The target is a DUF4259 domain-containing protein from Pseudomonas.

Target sequence: MLKDELSMGTWSIHAFGNDEAADFAIELSESSDLDLIQSALEDVIAADEYLEAPEADRGIAAAAVLALLNGQEIPGTLDEALSTWVKSQTTKPGSALLTKAQVVIERVLSENSELAELWIESEEYESWQDGLRLIKASLGR

Starting binder sequence: SKKEKLIEYFLRREKFYERFKRNVENSPLSEEEKEYILKKVKEDLNYIAEKLEKDEIDIDEGFKVLRKIYKLRFYAHQKIKKLEKALQ

Folding the sequences together gives this model.
Amino acid sequence: MLKDELSMGTWSIHAFGNDEAADFAIELSESSDLDLIQSALEDVIAADEYLEAPEADRGIAAAAVLALLNGQEIPGTLDEALSTWVKSQTTKPGSALLTKAQVVIERVLSENSELAELWIESEEYESWQDGLRLIKASLGR
Amino acid sequence: SKKEKLIEYFLRREKFYERFKRNVENSPLSEEEKEYILKKVKEDLNYIAEKLEKDEIDIDEGFKVLRKIYKLRFYAHQKIKKLEKALQ
């Protein structure tokens, strides 16, 4: 019942627990277009003075996918389609892409980040930050 | 470009609306809160759609409206999650 939260678009601290990230996962798993990962990371990096929350959500999702492709686990429930898609991939991400994802996570956590400004008002702010830090650590392994 | 980004983000918001509506309708929010939230989100989406169709969109205003939509959805889900935990 409540276990179907991802299929119902629940909004949580986890990487795929929001609509933007869920949509990213669907686009990626259906198209198998790996340029989507790079594009999502670049959109965050290209943000000049202010990072919009949708770009941050997609950047986090892209970073989380890279951690999974790097053989790591991430916090939270993984949609079955994305899980199946990740398992079907035979190529590990290169170190440059993993480093870029780490930079993206830091940008999301820093100042002038709409997503961080929203979460800081929530009781789950520290848990949200810790989840992202775990993803960042996974990208470095 | 900024205009292309605005259009992209708007289209994603439209795509999410039916799922968001289901989540709100099935939630423990009061009927008054459900009506208010869904009406505000739909009104803001319609505003952007109308301005885009007429080629009258102010880019900065468009992003401000998209941020309002994101905030409404974010806070709605936070309240739903809090209420659901309280009912366990």

All structures and outcomes here are computational predictions, not measurements.

## Variant 1

Binder R67 lies against target Y50 and pairs with E52, while binder R73 lies against target W11 and pairs with D19. What do R67->Y and R73->W do?

Predicted binding is about unchanged, so the starting design remains the baseline. The tyrosine meets target E52 and P54, and the tryptophan touches W11 and hydrogen-bonds to D19. These contacts may offset the lost salt bridges.

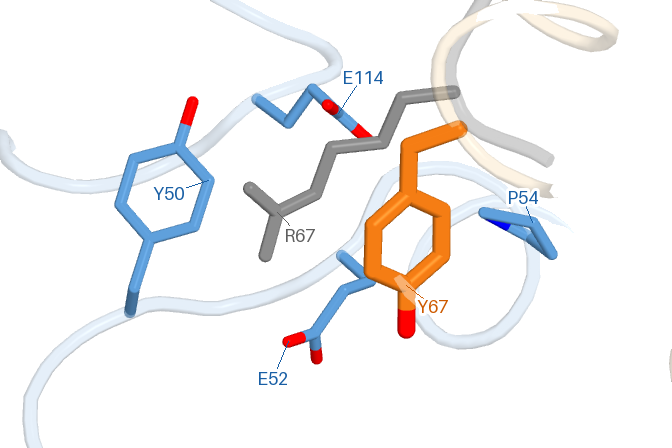
R67->Y, with the old side chain gray, the new one orange, and target Y50, E52, P54 and E114 blue. Only one of the repeated predictions is pictured each time, with dashes for its possible hydrogen bonds; the text counts only contacts that most of the models share.

## Variant 2

Binder Y70 nestles among target W11, A53, P54, L115 and L118 and hydrogen-bonds to D57. Binder F74 touches target W11, L118 and W119. What if Y70->F and F74->Y move the hydroxyl between rings?

Predicted binding is much weaker, and the binder cannot be placed reliably. Removing the bond to target D57, burying a hydroxyl among hydrophobic residues, or both could be responsible.

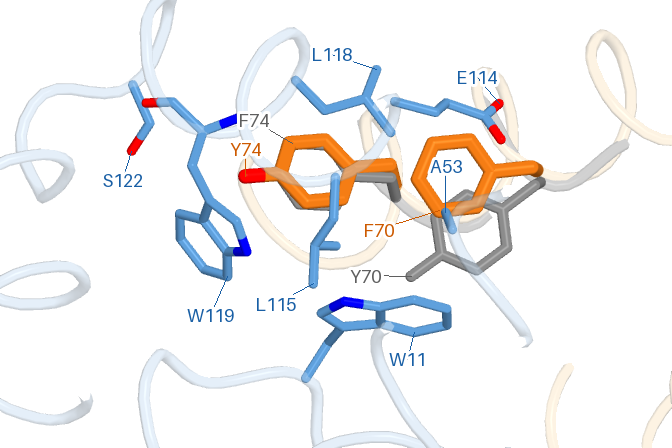
Y70->F and F74->Y, overlaid on the earlier pose, with target W11, A53, L115, L118 and W119.

## Variant 3

Binder Y75 rests against target L118 and hydrogen-bonds to E121, while binder E14 makes no lasting contact. How do E14->Q and Y75->F fare?

Predicted affinity is much higher, and this becomes the baseline. Binder F75 lies against target L118 and E121, and binder Q14 stays off the interface. Shedding a hydroxyl that is costly to desolvate may help, as may removing a negative charge against an acidic target.

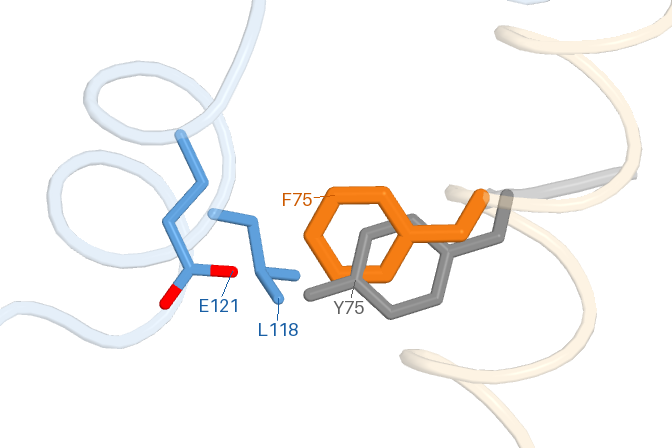
Y75->F beside target L118 and E121.

## Variant 4

Binder Y9 touches target E52 and E55, hydrogen-bonding to the latter, and binder D44 has no regular target partner. What follows from Y9->N and D44->Y?

The pair is predicted to strengthen binding and is carried forward. Binder N9 keeps the bond to target E55, while binder Y44 gains no partner. A compact polar group may suffice at position 9, but the contacts do not explain the gain.

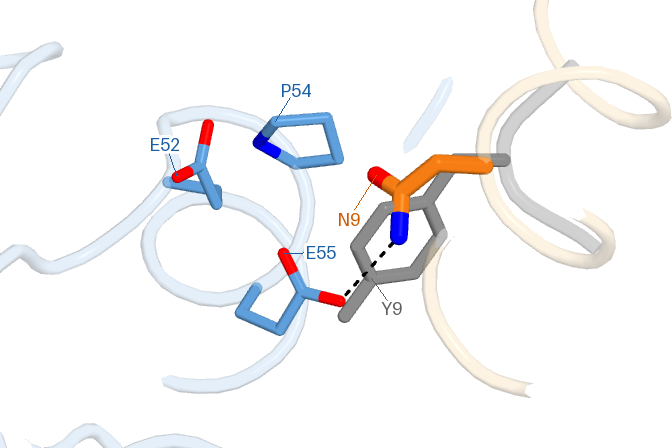
Y9->N near target E52, P54 and E55.

## Variant 5

Binder F16 lies across target D19, E20 and D23, and binder K82 forms a salt bridge with target E123. What happens with F16->V and K82->R?

Predicted affinity is much lower. The valine reaches target D19 and D23 but not E20, and the arginine lets go of E123. A short, branched side chain probably covers this target helix poorly, though either mutation could contribute.

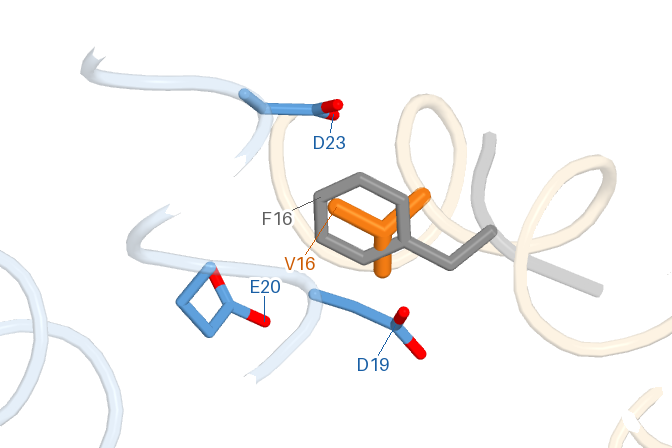
F16->V against target D19, E20 and D23.

## Variant 6

Binder Q78 touches target W119, and binder K82 pairs with target E123. How do Q78->R and K82->A compare with the baseline?

They are inferior by the score. The arginine still touches target W119 and takes over bonds to the W11 backbone and E124 that binder K81 had made. Meanwhile, the alanine cannot pair with target E123. The new bonds thus seem to replace existing ones and add little.

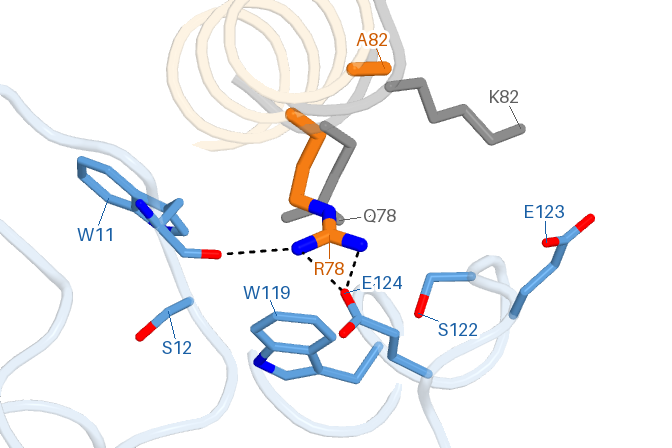
Q78->R and K82->A with target W11, W119, E123 and E124.

## Variant 7

Binder F74 sits among target W11, L118 and W119, with binder K82 bridging to target E123. What do F74->L and K82->R bring?

They are predicted to weaken binding greatly. The leucine retains only target W11, the bridge to E123 disappears, and the binder shifts, its F16 sliding toward target I26 and E27. Leucine is hydrophobic but apparently cannot span the surface that the ring covered.

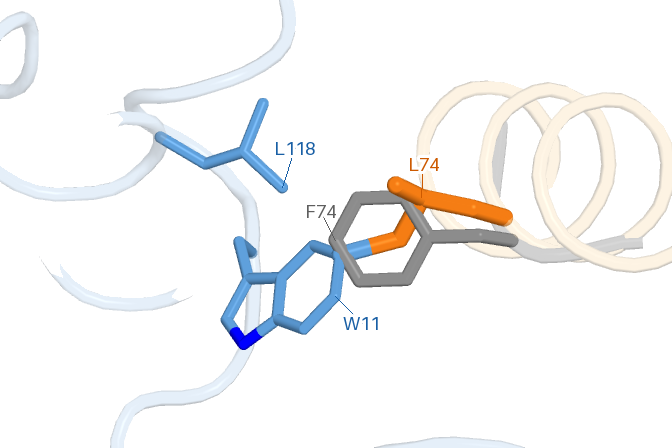
F74->L with target W11 and L118, the old binder overlaid on the new pose.

## Variant 8

Binder K5 pairs with target D43, and binder N9 hydrogen-bonds to target E55. What is the effect of K5->Q and N9->R?

Predicted binding is far weaker. The arginine forms a salt bridge with target E55, but the bridge to D43 is gone. Binder F63 also leaves target E52, and binder Q78 leaves target W119. The new charge pair seems unable to repay those losses.

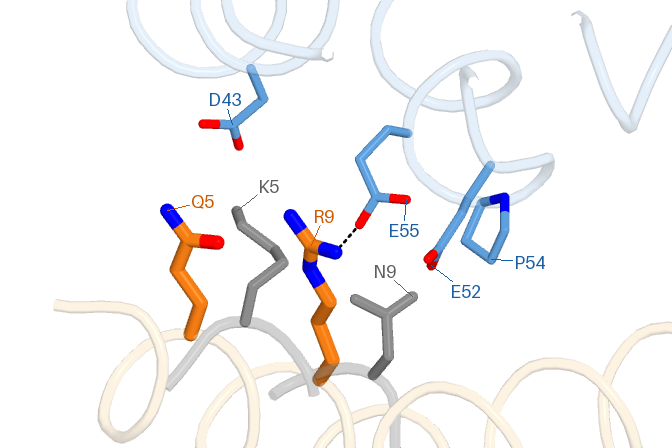
K5->Q and N9->R with target D43, E52, P54 and E55.

## Variant 9

Suppose N9->R again replaces the asparagine bonded to target E55, now alongside L87->Q at a binder position off the interface. What changes?

Predicted affinity is lower. The arginine pairs with target E52 and E55, yet binder F63 loses target E52 and binder Y70 loses target L115. Binder Q87 stays uninvolved, so the long arginine is the likelier cause. The larger drop in variant 8 suggests that binder K5 also contributes.

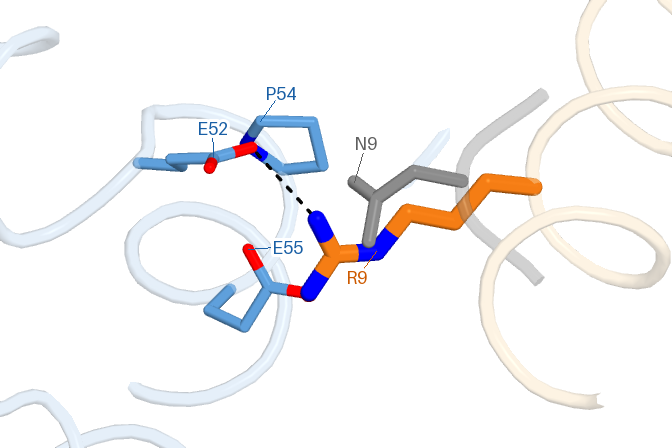
N9->R beside target E52, P54 and E55.

## Variant 10

Binder K15 pairs with target D23, while binder R67 pairs with target E52 and leans on Y50 and E114. Where do K15->N and R67->V lead?

Predicted binding is much weaker, with no dependable docking arrangement. Neither replacement can form a salt bridge. Since tyrosine was tolerated at binder position 67 in variant 1, valine's short reach or poor fit in a helix may matter more than the charge lost there.

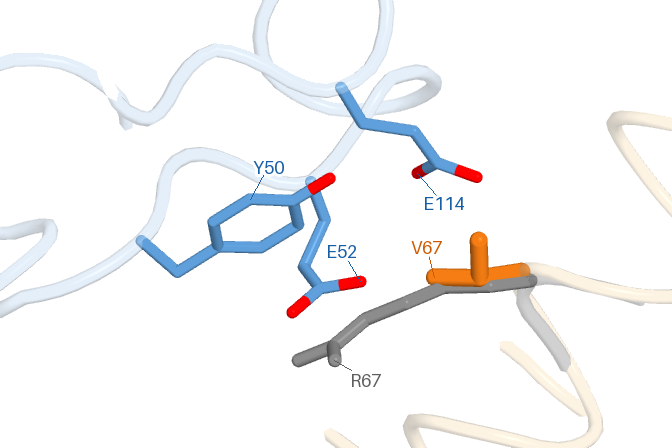
R67->V, overlaid on the earlier pose, with target Y50, E52 and E114.

## Variant 11

Binder N9 bonds to target E55, and binder F16 covers target D19, E20 and D23. How do N9->M and F16->Y perform?

The variant is far inferior by the score. The methionine touches target P54 and E55 without a hydrogen bond, and binder F63 loses target E52. The tyrosine adds hydrogen bonds to target E20 and D23, which may not repay the cost of displacing water. The two effects cannot be separated.

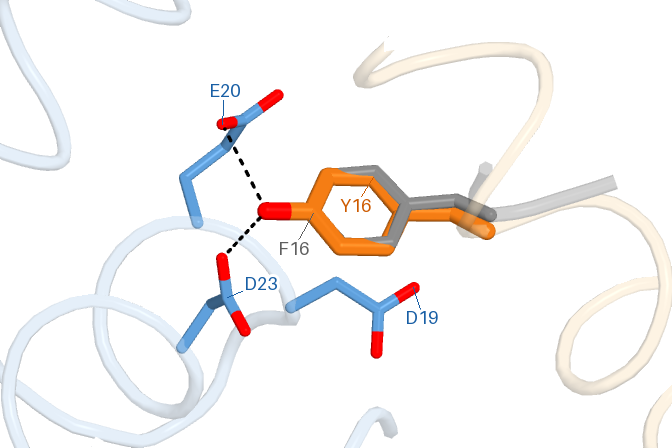
F16->Y against target D19, E20 and D23.

## Variant 12

Binder R73 touches target W11 and pairs with D19, while binder F74 contacts target W11, L118 and W119. What comes of R73->Y and F74->L?

Predicted affinity falls sharply, and the binder's placement becomes uncertain. F74->L also accompanied a large loss in variant 7, making it the likelier cause, although removing the bridge to target D19 could add to the damage.

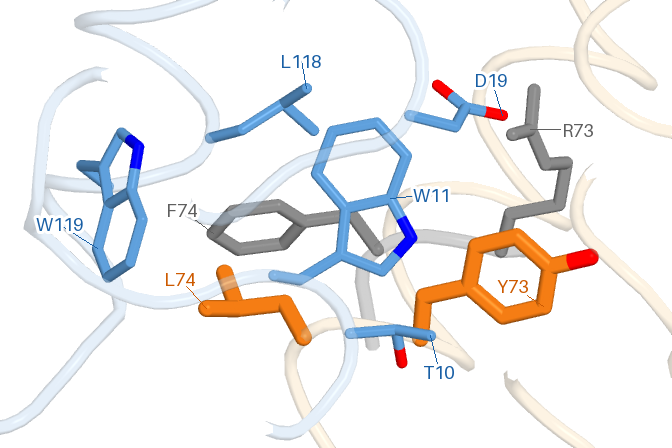
R73->Y and F74->L with target W11, D19, L118 and W119.

## Variant 13

Binder H77 touches target T10 and W11 and bonds to the G9 backbone. A turn away, binder F74 meets target W11, L118 and W119. What about F74->I with H77->N?

Predicted binding is far weaker. The isoleucine holds no consistent contact and the binder moves, although the asparagine touches target W11 and bonds to D19. Again, an aliphatic side chain appears to be a poor substitute for the flat ring.

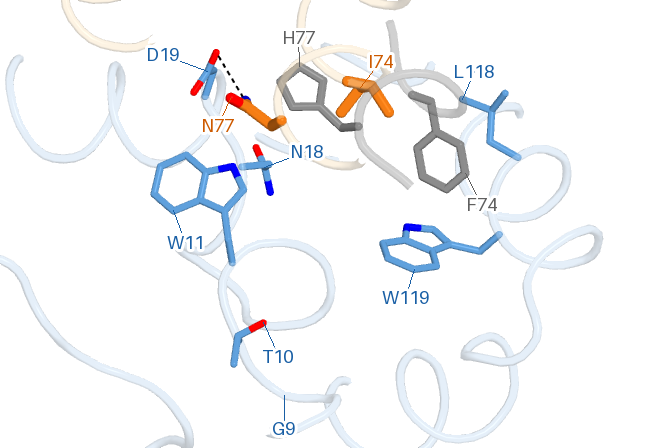
F74->I and H77->N with target G9, W11, D19, L118 and W119.

## Variant 14

Binder R12 pairs with target E20 and D23 but lies against the like-charged R58. Binder N23 only grazes target G9. What do R12->E and N23->D do?

Predicted affinity is about the same, and the baseline stays. The glutamate pairs with target R58 but sits near E20, so attraction and repulsion plausibly just trade places. The new aspartate merely brushes target M8.

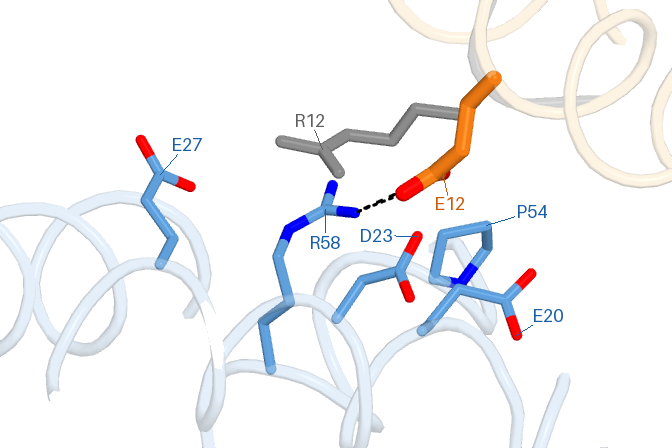
R12->E among target E20, D23, E27 and R58.

## Variant 15

Binder F63 rests on target E52, and binder F74 on target W11, L118 and W119. How does the design respond to F63->W and F74->V?

The mutations are predicted to weaken binding severely, and no trustworthy bound arrangement emerges. The tryptophan may be too bulky, but the earlier variants at binder position 74 point toward loss of its phenyl ring.

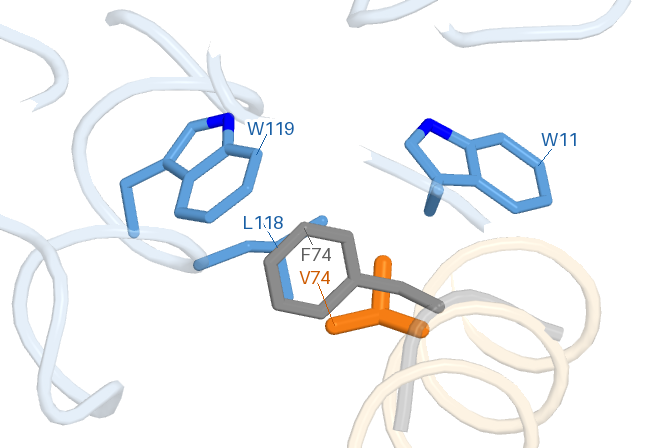
F74->V, overlaid on the earlier pose, with target W11, L118 and W119.

## Variant 16

Binder F75 touches target L118 and E121, while binder K81 bonds to the target's W11 backbone and pairs with E124. What results from F75->L and K81->G?

Predicted binding is essentially unchanged, and the baseline is kept. Neither new residue engages the target, and binder K82 also loses target E123, so these contacts appear dispensable. Any benefit from Y75->F may therefore owe more to removing the hydroxyl than to ring packing.

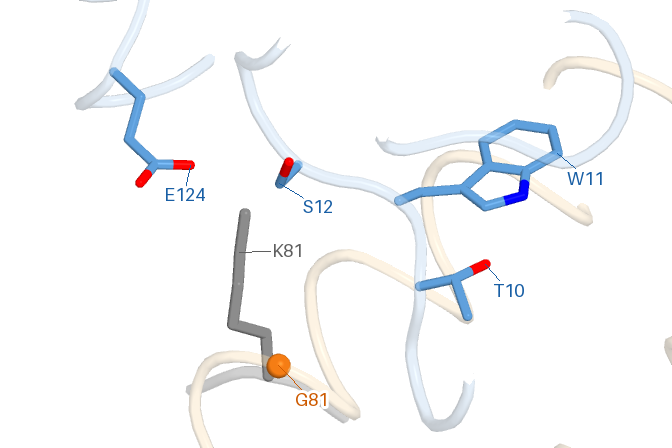
K81->G near target T10, W11, S12 and E124.

## Variant 17

Binder K15 pairs with target D23, and binder Q78 touches target W119. How do K15->Y and Q78->L fare?

Predicted binding is stronger, making this the new baseline. The leucine lies against target W119, while the tyrosine only skims D23, which now pairs with binder R19. Binder K71 gains a bridge to target E121, and binder H77 a hydrogen bond to target W11. Leucine plausibly suits a tryptophan surface better than glutamine does, but neither mutation is tested alone.

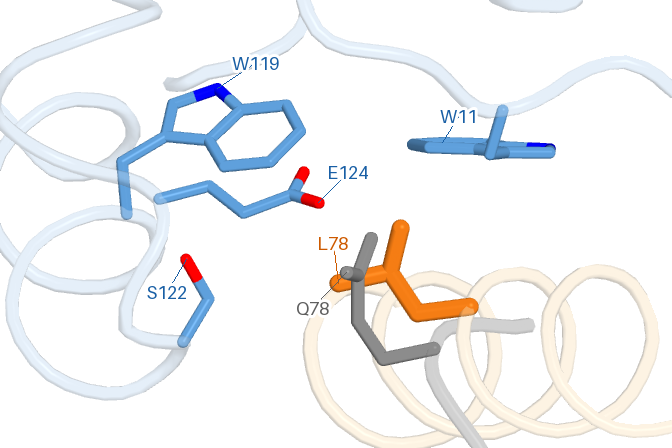
Q78->L with target W11, W119, S122 and E124.

## What the predictions favor

The best design is variant 17, which carries Y9->N, E14->Q, K15->Y, D44->Y, Y75->F and Q78->L and has much higher predicted affinity than the start.

Final binder sequence: SKKEKLIENFLRRQYFYERFKRNVENSPLSEEEKEYILKKVKEYLNYIAEKLEKDEIDIDEGFKVLRKIYKLRFFAHLKIKKLEKALQ

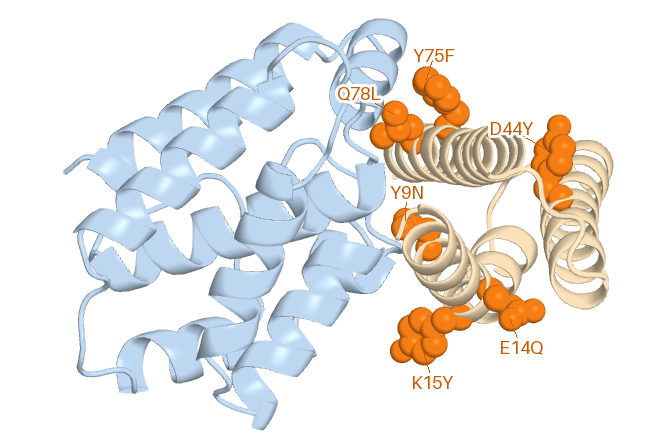
The final complex, with the target pale blue, the binder pale orange and side chains that differ from the start as orange spheres.

The predictions favor an aromatic core on the binder's third helix, facing target W11, L118 and W119. Keep binder F74, since every variant replacing it scores far lower, and Y70, whose hydroxyl reaches target D57. Around them, favor the binder's H77, nonpolar residues at 75 and 78, and large side chains at 67 and 73, where arginines both cover surface and pair with target acids.

On the binder's first helix, the predictions favor a compact hydrogen-bonding residue at 9 and phenylalanine at 16, across target D19, E20 and D23. Binder positions 12, 23 and 81 look tolerant.

Avoid aliphatic residues or tyrosine at binder position 74, valine at 16 or 67, tyrosine at 16, and long, flexible residues at 9, remembering that each warning comes from paired mutations. Although the target is acidic, extra salt bridges do not reliably raise predicted affinity, especially when they displace existing contacts.